The target is alpha-D-ribose 1-methylphosphonate 5-triphosphate synthase subunit PhnH, from Desulfovibrionaceae.

Target sequence: MTAGNERYPAHDNQRIFRAILLTMSQPGSVTALGNWPNPPENLHPAAAAVCLTLVDMDTPLWIGKNTPNDIQTYLRFHCGCPVVRKQDRGAFGLILDGNDLPDLSEFNMGDIEYPDRSATLIIQVKDIQVGSGVLLTGPGINGQVQIGIEGLDTSFWQFLQHNNRQFPLGVDVILATQTEIVSLPRTVQVGI

Starting minibinder: RRIKIIVVDIEDNDEEFEKKYEELLKIYGDISEIYVSRFEDNILVTIILKSGSIIIYIFVYSR

The predicted pose of the binder on its target:
């Protein structure tokens, strides 16, 4: 438990953690995380909330080389995590601009014996719209759902199809607007 | 240490959960604690390794 730690109130950590679990168990569902925390300007509060909940001193975080220094300092201070520049060394990856994706295939996809060693990717996007866009199916989705993402390079969906074909290997993705998240774990099937 | 969430599909029968649960026990040779609980309508298996890493499997029923 992290209650009484200089990092965060325990209630906010539990709330954010449960929200992440919910979106992972119901891919394509959108959940608002509220107005906590207060990160530097170009780090979305929702992405910061996910990082502060999941990332710690034992989980290296990959961030792009052009990431503003105040964001790096914020994450090192509040998560206590190592920051790495090689994608395959990150337990997590934070991508600040969904229209400027690195080669997502270079992240750690895990292995057959330890699928939990794959990366979790947190990608900042502008907006999430349910009811239109790409078709999602798979575990946790009742029938099908459509989701449209503003601020995300469309090549992402081709990657996600490839990602699912590698099951049980693959990465898990969390998309974050300023205030909302949606999760796209490796079990998600994309109809394009 | 690491908190990792993994979604796994299962068919809605007790035999399939037990089979996948036993596979998890074989994967992780260094389990310190393991908990089975429910989250929403899904089965949640929380594995705490001796290293302190936490792996959470969400077993989601396929249709």

All structures and outcomes here are computed predictions, and none has been confirmed by experiment.

The first candidate changes binder Ile27 to Tyr and Tyr28 to Asn. Ile27 grazes target Glu113 and Tyr114, while Tyr28 rests against target Asp116 and hydrogen-bonds to it. Against the starting design, the variant loses heavily on predicted affinity. No reliable binding arrangement emerges, perhaps because asparagine is too short to replace the tyrosine.

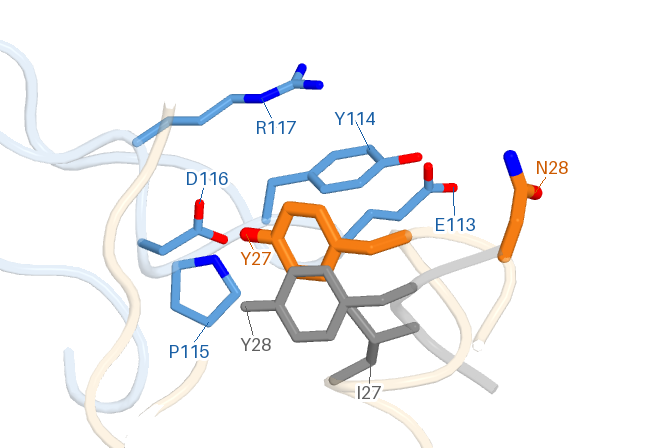
Ile27 to Tyr and Tyr28 to Asn are overlaid on the earlier pose near target Tyr114 and Asp116, with old side chains gray, new ones orange and target residues blue. Dashes in these pictures mark polar contacts in a single prediction; a bond that most other predictions lack is treated as absent in the text.

The next changes Ile6 to Leu, Phe39 to Tyr and Val60 to Phe. On the target, Ile6 touches Asp116, Phe39 touches Leu21 and Leu22, and Val60 touches Pro139. Predicted affinity stands below that of the starting design. Leu6 and Phe60 add contacts, but Tyr39 trades target Leu22 for Ser25, and binder Lys4 loses its salt bridge to target Asp172. These losses may outweigh the additions.

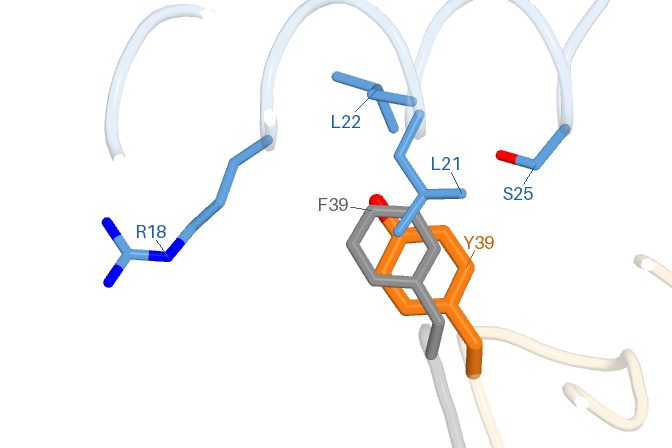
Phe39 to Tyr is shown beside target Leu21, Leu22 and Ser25.

Ile6 to Leu is then paired with Arg1 to Gly. Arg1 makes a backbone hydrogen bond to target Asp56 and a salt bridge to Asp58. The pair is a predicted gain for binding and becomes the running best. Gly1 bonds to both aspartates through its backbone, plausibly helped by glycine's flexibility, and Leu6 adds target Pro115. Either change could contribute.

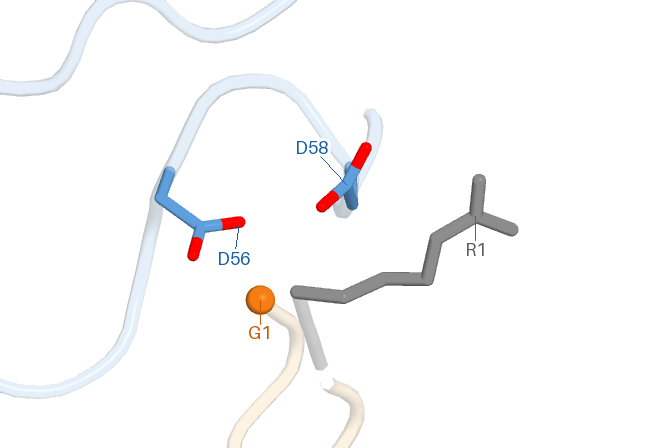
Arg1 to Gly is shown with target Asp56 and Asp58.

Arg2 to Asp comes with Ile5 to Arg. Arg2 touches target Thr59 and bonds to the Asp116 backbone, while Ile5 lies against target Leu21 and Met24. The model reports severely impaired binding and cannot place the binder confidently. A charge among hydrophobic side chains is probably costly, as is an acid near the target's aspartates.

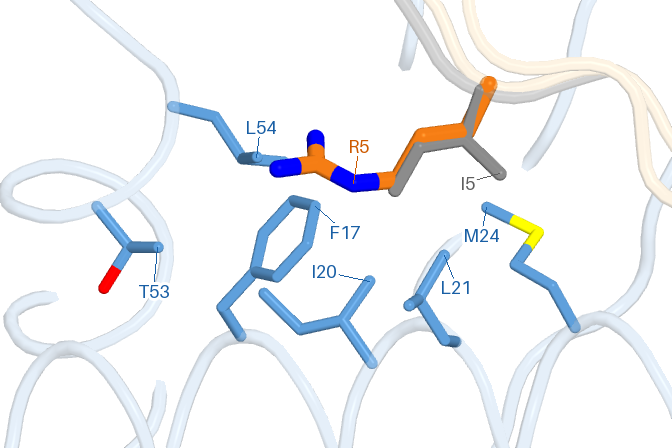
Ile5 to Arg is overlaid on the earlier pose near target Leu21 and Met24.

Another candidate changes Gly1 to Ala, Lys4 to Arg and Asn42 to Asp. Gly1 holds the two target aspartates, and Asn42 grazes target Ser25. Lys4 touches target Asp116, bonds to Ser118 and Thr120, and pairs with Asp172. Against the running best, the variant roughly ties on predicted affinity and is not kept. Ala1 and Arg4 retain the hydrogen bonds. Arg4 loses the salt bridge but also avoids the like charge of target Arg186, which may compensate.

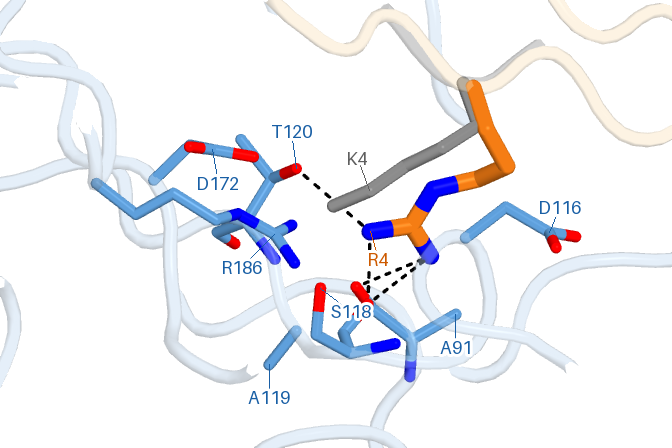
Lys4 to Arg is shown among target Ser118, Thr120, Asp172 and Arg186.

Next come Ile5 to His, Asp9 to Phe and Leu44 to Thr. Ile5 meets target Leu21 and Met24, Asp9 meets target Pro139, and Leu44 has no steady partner. Computed affinity stands far below that of the running best, with no dependable pose. Polar histidine may suit the hydrophobic patch poorly, though its effect is not isolated.

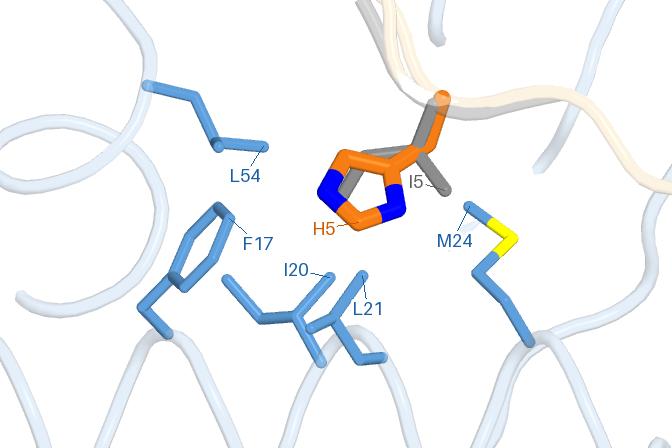
Ile5 to His is overlaid on the earlier pose near target Phe17, Leu21 and Met24.

Ile5 to Met alters the same hydrophobic contact, alongside Asn42 to Gly and Ile58 to Arg, both beside target Ser25. The combination is a large predicted loss for binding. The complex is too uncertain to supply a reason, although methionine's different shape or arginine's charge could be responsible.

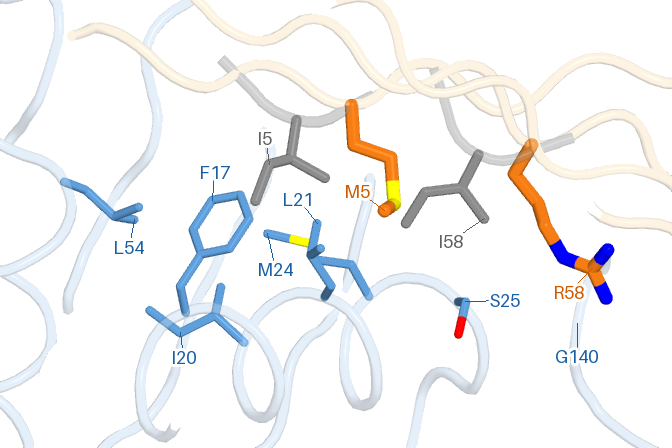
Ile5 to Met and Ile58 to Arg are shown with target Leu21, Met24 and Ser25.

Ile58 to Arg recurs with Gly1 to Asn and Ile56 to Trp. The old residues contact target Ser25, the aspartate pair and Phe17, respectively. The model gives greatly weakened binding and no trustworthy placement. Arg58 is a shared suspect, but bulky tryptophan could also crowd the interface.

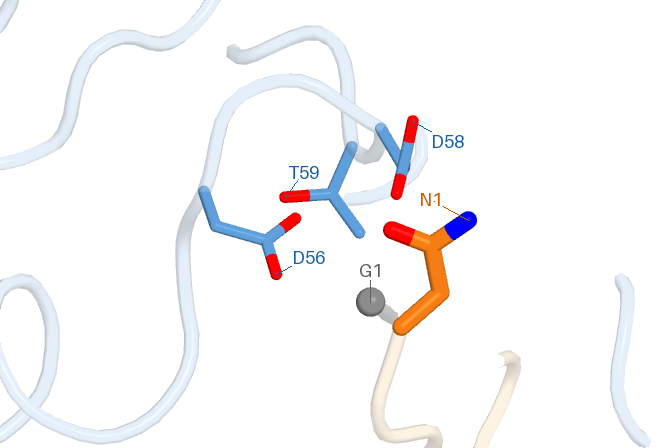
Gly1 to Asn is overlaid on the earlier pose near target Asp56 and Asp58.

The following candidate changes Leu6 to Phe, Val7 to Ala and Tyr28 to Val. Leu6 and Tyr28 both lean on target Asp116, and Val7 fits against target Met24, Pro185 and Thr187. Against the running best, it loses heavily on modelled affinity. Its pose is unresolved, but shortening Val7 and Tyr28 would plausibly remove packing and a hydrogen bond.

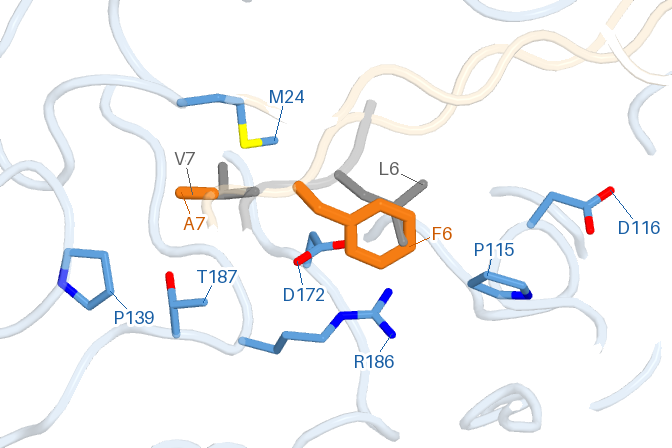
Leu6 to Phe and Val7 to Ala are shown near target Met24, Asp116 and Thr187.

Leu6 to Tyr and Asp9 to Pro replace residues touching target Pro115 and Asp116, and target Pro139, respectively. Predicted affinity stands about level with that of the running best, which stays. Tyr6 trades target Asp116 for Arg186 and a bond to the Pro168 backbone, while Pro9 adds target Phe167 and Thr187. The extra contacts bring no evident benefit.

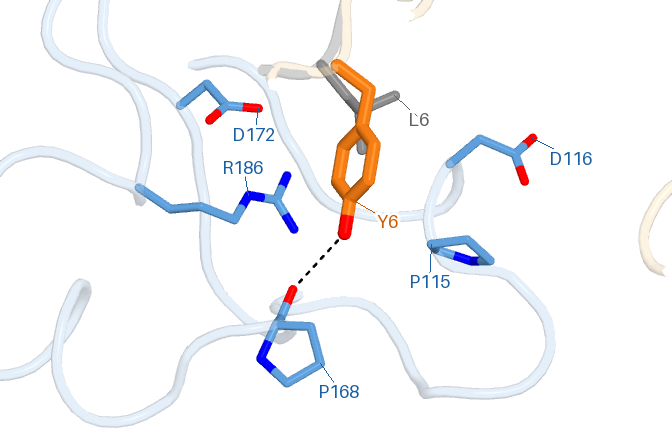
Leu6 to Tyr is shown with target Pro115, Pro168 and Arg186.

Asp9 to Pro, beside target Pro139, is next combined with Leu24 to Val and Ser62 to Asn, at positions without steady target contact. This is a predicted gain for binding, and all three are carried forward. Pro9 touches target Pro139 and Phe167, Asn62 brushes that proline, and Val24 still has no partner. A nonpolar ring probably suits these neighbours better than an acid, although the preceding tie cautions against crediting Pro9 alone.

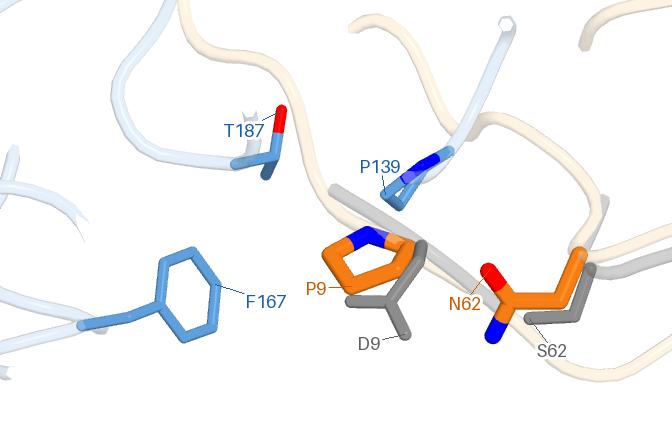
Asp9 to Pro and Ser62 to Asn are shown near target Pro139 and Phe167.

Glu16 to Asp, Ile27 to Leu and Val60 to Ala follow. Glu16 has no steady contact, Ile27 skims target Glu113 through Pro115, and Val60 meets target Pro139. The model reports improved binding, making this the running best. Leu27 settles against target Pro115 as binder Leu6 leaves it, and Ala60 keeps its contact. Binder Arg2 gains a salt bridge to target Asp116, and binder Phe39 and Asn42 engage target Ser25, suggesting a small reseating of the whole binder.

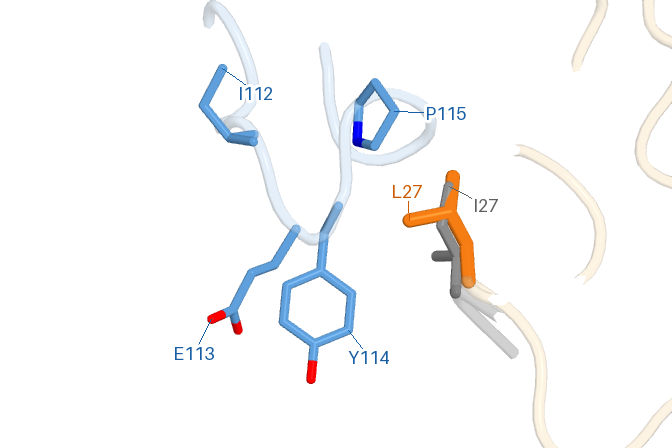
Ile27 to Leu is shown beside target Glu113, Tyr114 and Pro115.

The next candidate changes Pro9 to Ala, Leu44 to Ala and Asn62 to Asp. On the target, Pro9 touches Pro139 and Phe167, Leu44 now touches Leu21, and Asn62 touches Gly138 and Pro139. Against the running best, it loses on predicted affinity. Asp62 keeps its partners, but Ala9 gives up target Phe167 and Ala44 loses steady contact, so reduced hydrophobic packing is the likely cause.

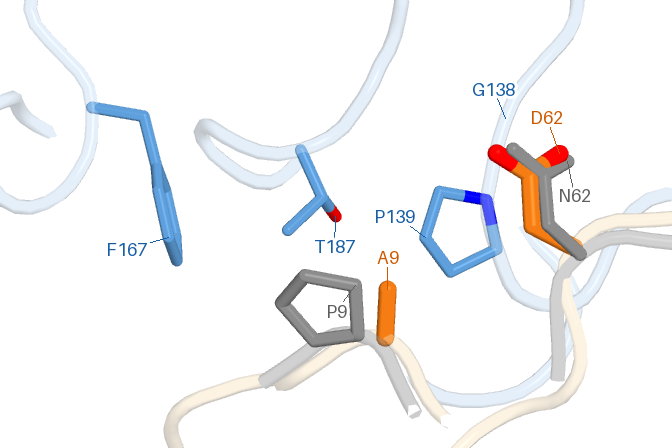
Pro9 to Ala and Asn62 to Asp are shown with target Gly138, Pro139 and Phe167.

Lys4 to Ala accompanies Ala60 to Leu and Tyr61 to Arg. Lys4 bonds to target Ser118, Thr120 and Asp172, Ala60 meets target Pro139, and Tyr61 pairs backbones with target Gly140. Expected affinity stands far below that of the running best. Leu60 adds target Ser25, but the lysine's polar network and the backbone bond vanish, which probably costs much more.

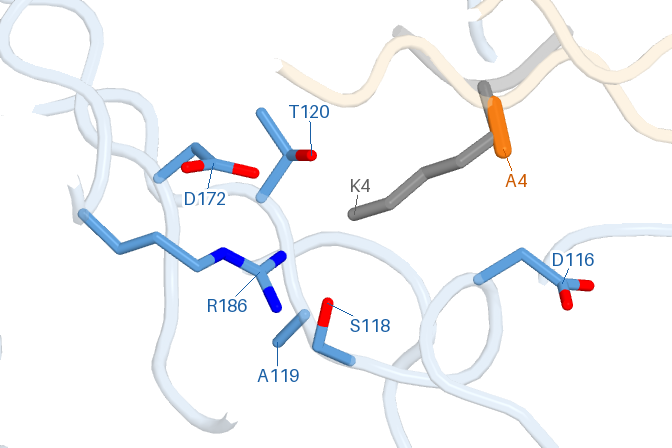
Lys4 to Ala is shown among target Ser118, Thr120 and Asp172.

Ile5 to Asn and Leu6 to Glu alter the contacts with target Leu21 and Met24, and with target Asp116. Together they are a large predicted loss for binding, leaving no credible pose. Asparagine probably matches the hydrophobic patch poorly, and glutamate may repel the aspartate.

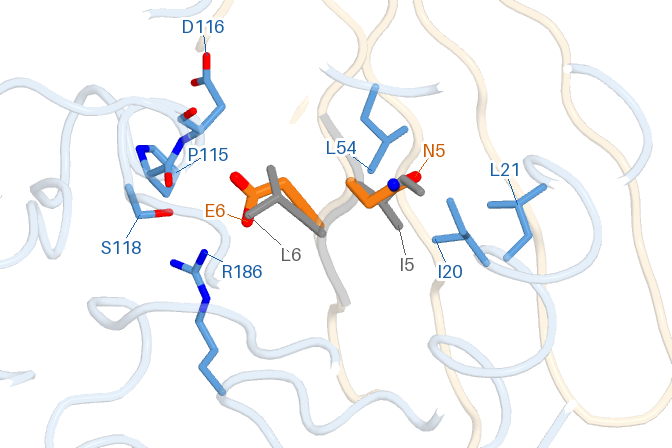
Ile5 to Asn and Leu6 to Glu are overlaid on the earlier pose near target Leu21 and Asp116.

Another candidate changes Arg2 to Ile, Leu6 to His and Ile58 to Phe. Arg2 touches target Thr59 and pairs with Asp116, Leu6 touches that same aspartate, and Ile58 meets target Met24 and Ser25. The model reports sharply impaired binding. Ile2 turns to target Phe17, His6 bonds to the backbone of target Pro115, and Phe58 retains only target Ser25. The salt bridge disappears and binder Ile5 loses its hydrophobic partners, both plausible causes.

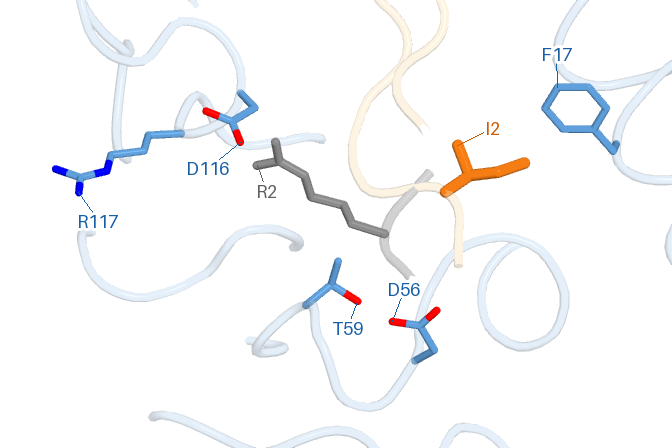
Arg2 to Ile is shown with target Phe17, Thr59 and Asp116.

The best design overall carries Arg1 to Gly, Ile6 to Leu, Asp9 to Pro, Glu16 to Asp, Leu24 to Val, Ile27 to Leu, Val60 to Ala and Ser62 to Asn. Its interface is confidently modelled, and its predicted binding is far better than the starting design's.

Final sequence: GRIKILVVPIEDNDEDFEKKYEEVLKLYGDISEIYVSRFEDNILVTIILKSGSIIIYIFAYNR

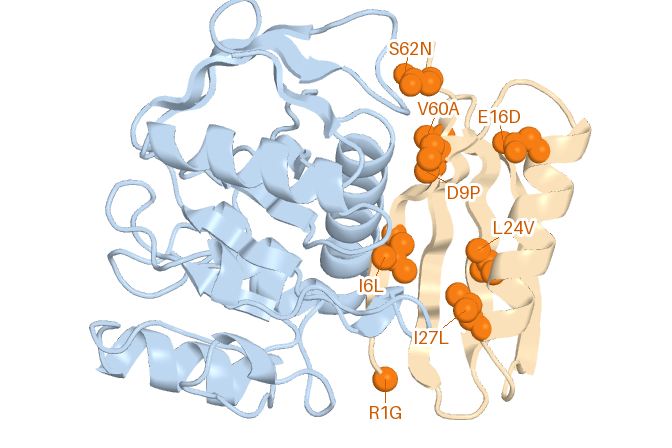
The final complex shows the target in pale blue and the binder in pale orange, with changed side chains as orange spheres.

The predictions favor an interface built around the binder's first strand. Positions 5 and 7 suit branched hydrophobic side chains against the target patch around Leu21 and Met24. Position 4 suits lysine or arginine reaching target Ser118 and Thr120, and position 9 suits proline beside target Pro139 and Phe167. Binder Arg2 and Tyr28 give target Asp116 a salt bridge and a hydrogen bond, while binder Leu27 covers target Pro115. Small residues suffice at binder positions 1 and 60.

The predictions disfavor replacing binder Ile5, shortening Lys4 or Tyr28, putting acids at positions 2 or 6, and placing arginine or phenylalanine at 58. Because every change is tested alongside others, each preference remains an inference.